# Design review of a minibinder against a GrdX family protein

The target is a GrdX family protein from Synergistota.

Target sequence: MKGDRVILSNNPRIREGWRSCRWVDGDAAEVARQARDLIHRGWRFHCHPLAGSIRLLRNPFRTMILDQGGTPASPEQVAMAEEALRRLRAEDHAGVTEADGDDYALIDLDLVVRALGGPDSE

Starting binder: NSEDEFFSFFSEEDKEYAKSEFIVIKMAMKRFMKKYLRKKKDKGTSKDEISSLKSLLKDLIYELEELLKYFSDEDFFEKAEDFDFEEIKKALR

Every structure and binding effect described here is a computational prediction, and none was measured experimentally.

Variant 1. The predicted affinity conferred by E3P/F9S/E63N far exceeds that of the starting design. In the binder's third helix, E63 hydrogen-bonds to the target's loop backbone from S53 to L56, whereas N63 bonds to the backbone of G52, I54 and R55. A short, neutral amide that both donates and accepts hydrogen bonds may suit this loop better than a carboxylate. P3 adds a glancing contact with target R55, and S9 gives up the faint contacts of F9. No edit can be credited alone, and all three enter the baseline, the best design so far.

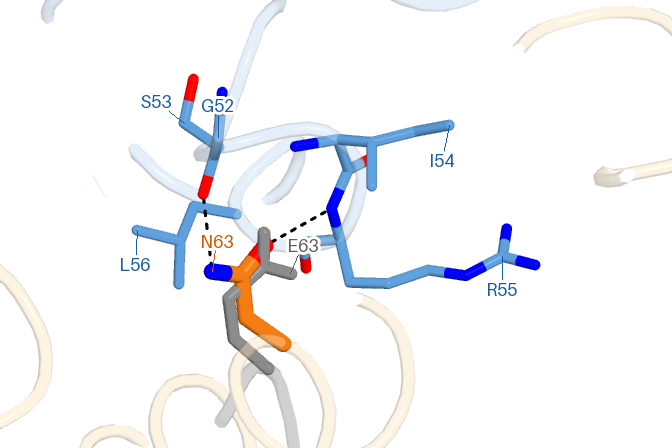
E63N beside target G52 to L56, with the old side chain in gray, the new one in orange and target residues in blue. Dashes in these pictures mark polar contacts in a single prediction; the description keeps to bonds found in a majority of the models.

Variant 2. D14Q/Y17W is predicted to weaken binding to the target greatly. Both positions lie in the binder's second helix. D14 rests against target H48, while Q14 only grazes H48 and M80. W17 reaches the same target residues as Y17, namely C47, A51 and A115, so the larger ring finds no new partner. Binder I25 also leaves target L111, hinting at a disturbed fit along the helix.

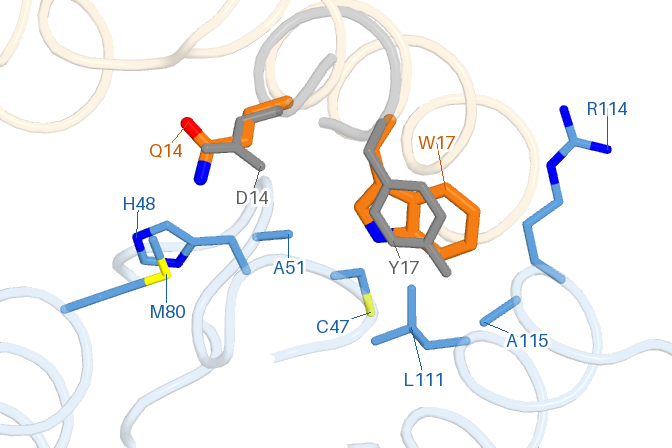
Y17W and D14Q with target C47, H48, A51, M80 and A115.

Variant 3. The binder with P3G/V24A/F32H is predicted to underperform the baseline by a wide margin. It cannot be placed reliably on the target, so only the old contacts are informative. In the second helix, V24 lies against target D110, L111 and R114, and F32 against D103 and I107. A smaller alanine and a more polar histidine plausibly erode this nonpolar cover of the target helix, while glycine may loosen the binder's N-terminus.

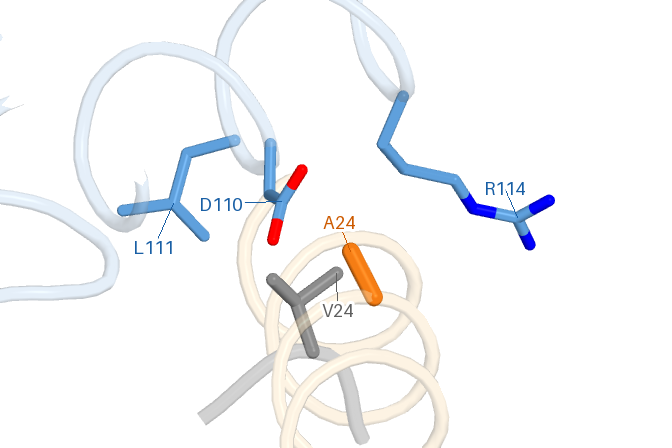
V24A with target D110, L111 and R114.

Variant 4. L56F/Y62E is expected to leave the binder holding the target far less tightly. Its position on the target is uncertain. In the baseline's third helix, L56 nestles among target D103, Y104 and I107, where a rigid phenyl ring may not fit. Binder Y62 lies along target R55, and although glutamate could in principle pair with that arginine, it offers less nonpolar surface.

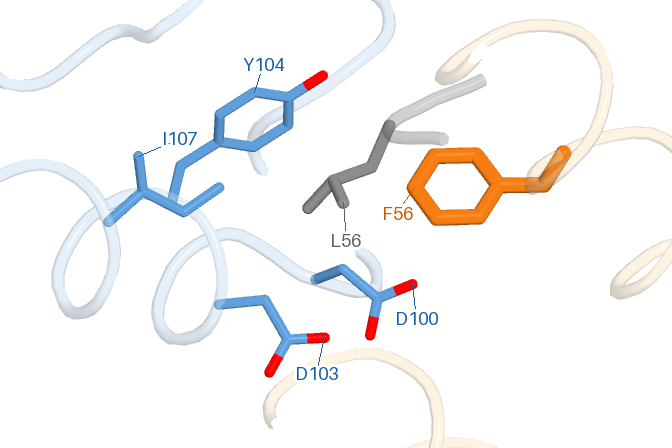
L56F with target D100, D103, Y104 and I107, the variant laid onto the earlier design's pose.

Variant 5. The modelled affinity conferred by F7Y/Y17N/D59G falls far below the baseline's. In the first helix, Y7 keeps the contact F7 makes with target I54. N17 merely brushes target C47, where tyrosine covers C47, A51 and A115. In the third helix, G59 forfeits the aspartate's salt bridge to target R58 and its hydrogen bond to Y104. Either of these side-chain losses could account for much of the drop.

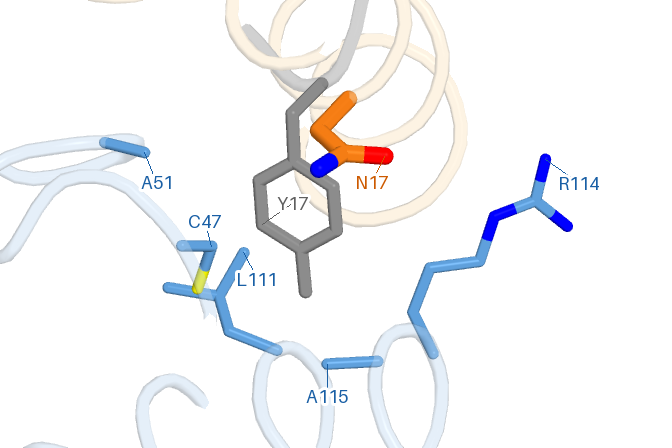
Y17N with target C47, A51 and A115.

Variant 6. Y17V/S55A/L60V sharply weakens predicted binding. No dependable complex emerges. Valine is shorter than both Y17, which reaches target C47, A51 and A115, and L60, which bridges target L56 and I107 from the third helix. Lost reach and valine's modest helix propensity are both plausible causes. Binder S55 has only light contact with target R58 and Y104 to lose.

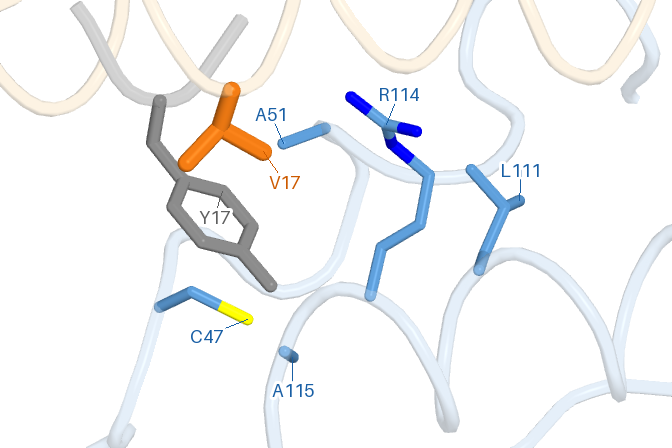
Y17V with target C47, A51 and A115.

Variant 7. The binder with Y62L/E66D is predicted to outbind the baseline. Both edits sit in the third helix, facing the target loop. L62 lies against target R55 as the tyrosine did, and D66 preserves the salt bridge to R55 while now resting on I54. The shorter side chains may let the loop settle closer. Elsewhere, the backbone of binder E5 gains a hydrogen bond to target R87, and binder F6 exchanges target H48 and E83 for S53 and L57. The pair is carried forward into a new baseline.

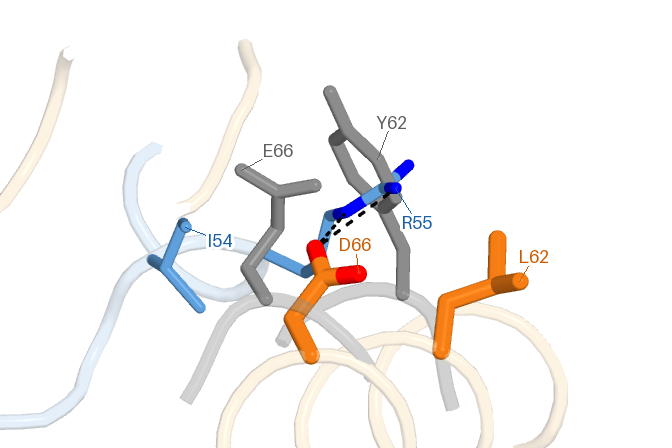
E66D and Y62L with target I54 and R55.

Variant 8. F7Y/Y17N/S55L is expected to leave the binder attached less tightly. Y7 only skims the target loop, and N17 retains just a trace of contact with target C47, where Y17 covers C47 and A51. In the third helix, L55 leans on target R58 but cannot reproduce the serine's hydrogen bond to it. The drop is milder than in variant 5, which fits a cost for D59G there, although the baselines differ and F7Y and Y17N remain inseparable.

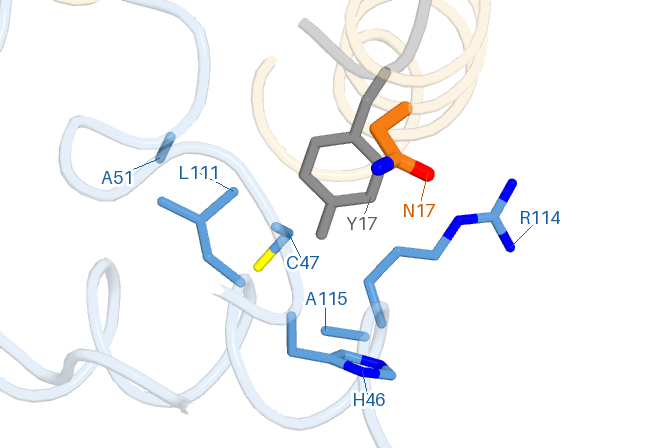
Y17N with target H46, C47 and A51.

Variant 9. The computed affinity conferred by E21K/L56Q trails the baseline's by a long way. The binding geometry is unresolved. In the baseline, E21 reaches from the second helix to accept a hydrogen bond from the backbone of target G52 and touches L111. Lysine cannot accept that bond. Glutamine at binder position 56 would also bring a polar group against target Y104 and I107, so each edit offers a possible explanation.

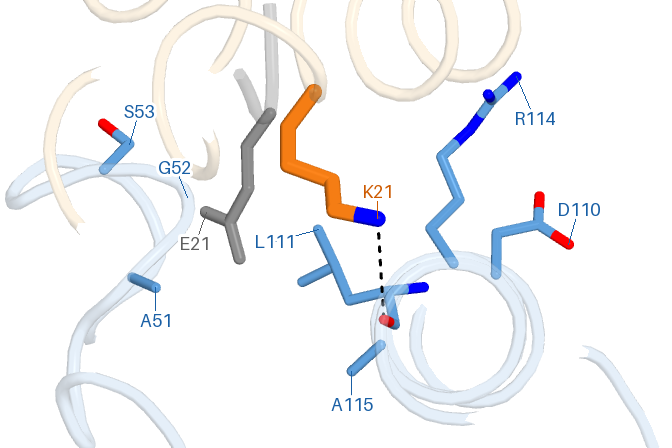
E21K with target A51, G52, S53 and L111.

Variant 10. R31K/D59G weakens binding considerably in the prediction. K31, in the second helix, keeps the arginine's salt bridge to target D110. G59 again loses the bonds to target R58 and Y104, and glycine may also destabilize the third helix. D59G is therefore the likelier cause, though a cost from the lysine cannot be excluded.

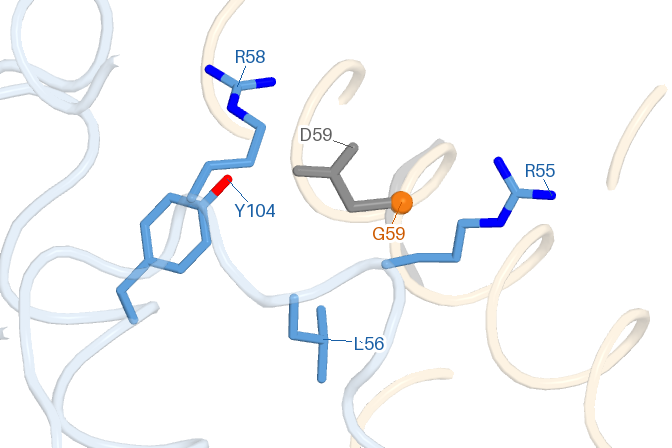
D59G with target R55, L56, R58 and Y104.

Variant 11. The binder with F6I/E13K/I25L is predicted to underperform the baseline. From the first helix, F6 spans target L50, S53, I54, L57 and R87. I6 keeps I54 and R87 and adds E83, but loses the serine and both leucines, suggesting that a flat ring fills this patch better. In the second helix, K13 barely reaches target H46, and L25 adds target L111 to the isoleucine's contact with target L56.

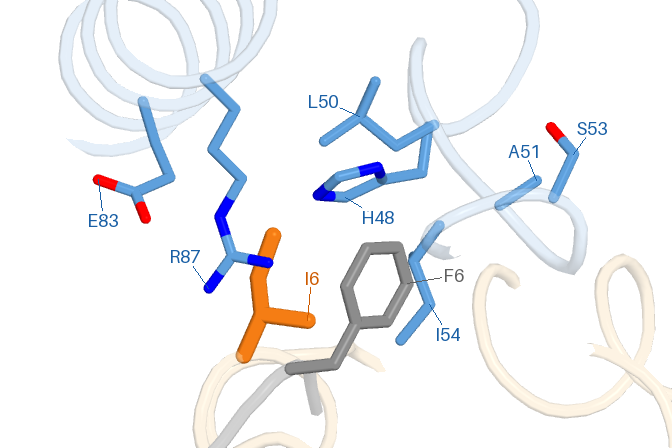
F6I with target L50, S53, I54, E83 and R87.

Variant 12. F10W/A18K/L60I is expected to leave the binder with a much looser hold. The model offers no trustworthy placement. Binder F10, in the loop after the first helix, sits against target H48 and A51, and binder A18 also meets A51, so larger residues may crowd this spot. Isoleucine at binder position 60 keeps leucine's size but branches nearer the backbone, which may fit less well between target L56 and I107.

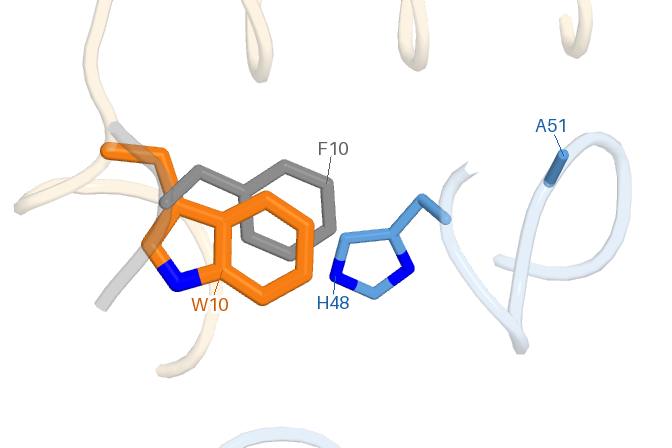
F10W with target H48 and A51.

Variant 13. The predicted affinity conferred by E21D/F76I is lower than the baseline's. D21 keeps both the hydrogen bond to the backbone of target G52 and the contact with L111. Position 76, in the binder's fourth helix, makes no lasting target contact with either residue. These local contacts do not explain the decline, although binder F6 does slip off target S53 and L57.

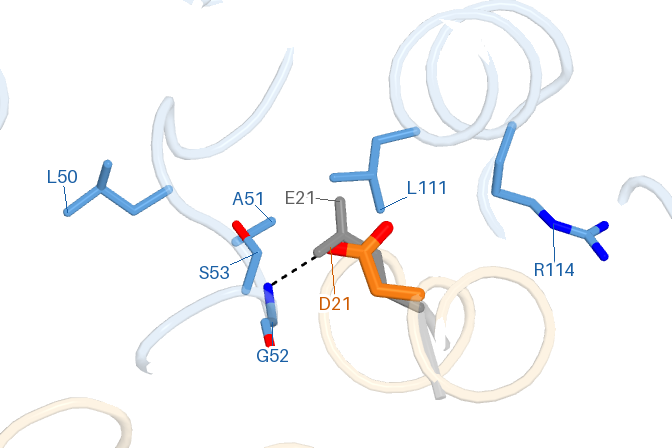
E21D with target A51, G52, S53 and L111.

Variant 14. N1D/E21F/D59Y is computed to weaken binding severely. The variant has no well-defined position on the target. Binder N1 only grazes target I54 and R55, so the other edits are stronger suspects. They put bulky rings in place of the carboxylates that bond to target G52, R58 and Y104, probably sacrificing polar anchors while crowding the interface.

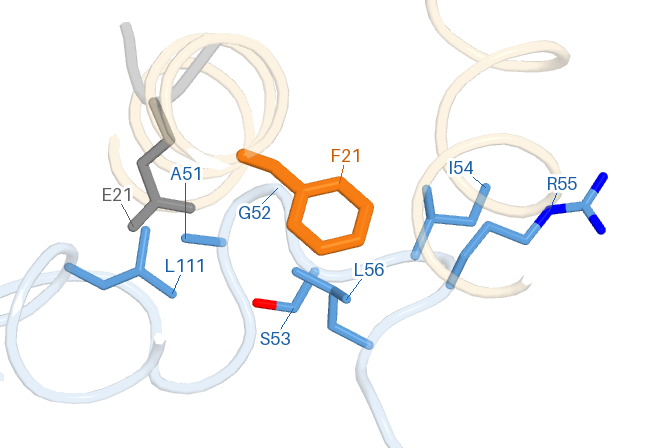
E21F with target G52, S53 and L111, the variant laid onto the earlier design's pose.

Variant 15. The binder with E49D/D59G falls far short of the baseline in predicted binding. In the third helix, E49 has no consistent target partner, and D49 comes only lightly against target A99 and D100. G59 once more gives up target R58 and Y104, and binder L56 loses target D103. D59G has now accompanied large losses with different companion edits, which strongly suggests that the aspartate matters.

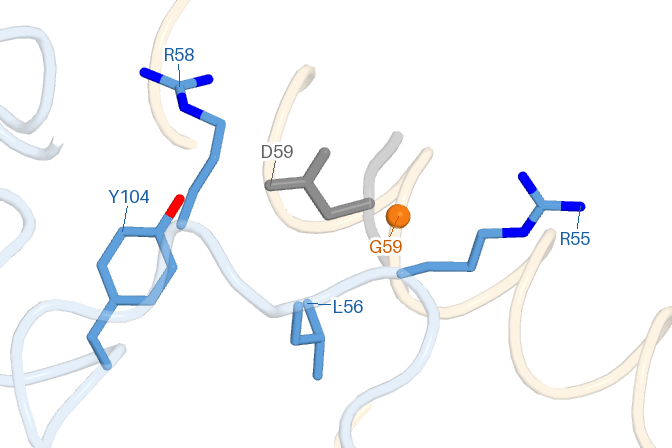
D59G with target R55, L56, R58 and Y104.

Variant 16. F6N/F10L is expected to leave the binder bound far more weakly. N6 just brushes target R55 and R87, abandoning the nonpolar patch of L50, I54 and L57 that F6 covers. L10 does not maintain the phenylalanine's contacts with target H48 and A51. Removing both rings appears to release this end of the interface, and the backbone bond from binder E5 to target R87 disappears too.

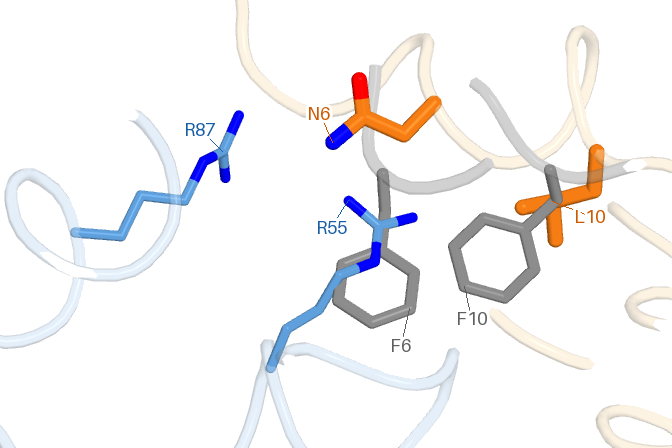
F6N and F10L with target R55 and R87, the old binder laid onto the new pose.

Variant 17. The modelled affinity conferred by S2E/I25L trails that of the baseline. Neither serine nor glutamate at position 2 engages the target consistently. As in variant 11, L25 keeps target L56 and adds L111, yet the extra contact brings no net benefit. Binder F6 loses target S53 and L57, and binder E5 loses R87, but how the edits would cause this is unclear.

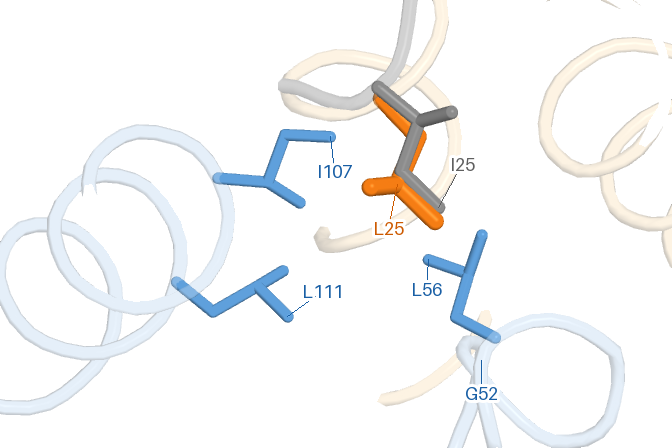
I25L with target G52, L56, I107 and L111.

Variant 18. L53V/L62M greatly weakens computed binding. In the third helix, V53 loses the leucine's slight contact with target D103, and M62 fails to stay against target R55 as both leucine and tyrosine do. Binder S52 also comes away from target D100. Methionine may be too flexible here, or valine may disturb the binder's own packing.

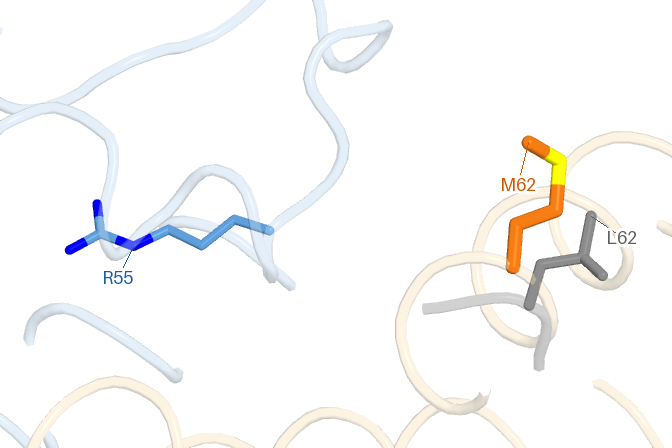
L62M with target R55.

Variant 19. The binder with Y17R/E21K is predicted to underperform the baseline substantially. R17 keeps target C47 and bonds to the backbone of H46, but loses A51. K21 lies against target G52 and L111 without the glutamate's hydrogen bond, and the binder shifts on the target. The missing bond, and perhaps the added positive charge near target R114, may outweigh the new contact.

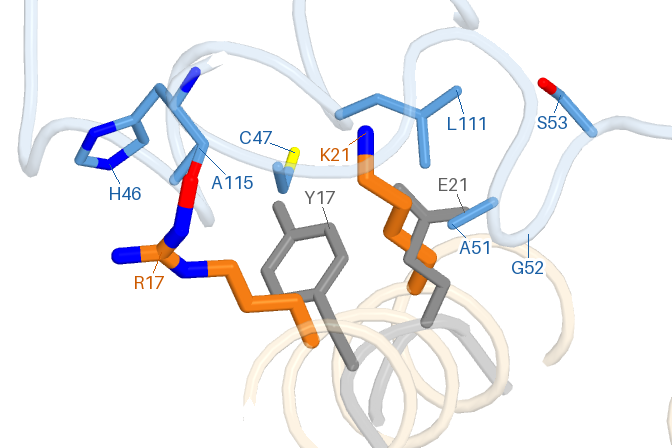
E21K and Y17R with target H46, C47, A51, G52 and L111.

The best design overall is variant 7, which carries E3P/F9S/Y62L/E63N/E66D. It is predicted to bind far better than the starting design, and its interface is modelled with confidence.

Final binder: NSPDEFFSSFSEEDKEYAKSEFIVIKMAMKRFMKKYLRKKKDKGTSKDEISSLKSLLKDLILNLEDLLKYFSDEDFFEKAEDFDFEEIKKALR

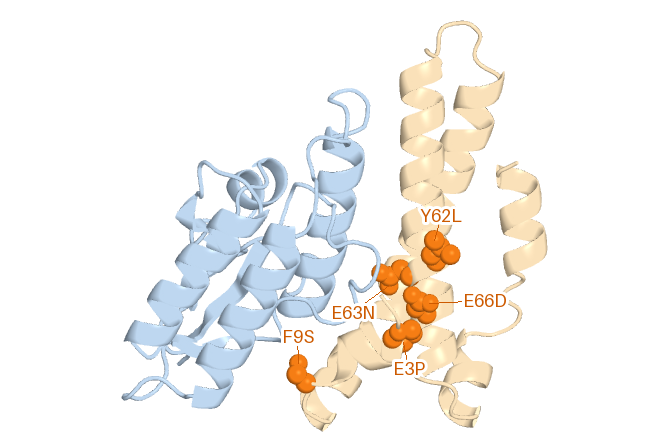
The whole final complex, with the target in pale blue, the binder in pale orange and side chains that differ from the start as orange spheres.

The predictions favor a binder that holds the target loop from C47 to R58 together with the helix from D103 to R114, though each edit was tested only in combination. At the loop, they favor compact side chains on the binder's third helix: a neutral amide at 63 for the target backbone, leucine at 62 along target R55 and aspartate at 66 to pair with that arginine. Binder D59, bonding to target R58 and Y104, and binder E21, bonding to the backbone of target G52, appear to be key acidic anchors.

The favored nonpolar contacts use aromatic rings at binder F6 for target L50, I54 and L57, at F10 for H48 and A51, and at Y17 for C47 and A51. Binder V24, F32, L56 and L60 cover the target helix around I107 and L111, while binder R31 and K35 pair with target D110 and D103.

The predictions argue against glycine at binder position 59, basic or aromatic residues at 21, and shrinking or enlarging the rings at 6, 10 and 17. They also counsel caution with apparently conservative swaps, since variants containing I25L, L60I or E21D all rank below their baseline.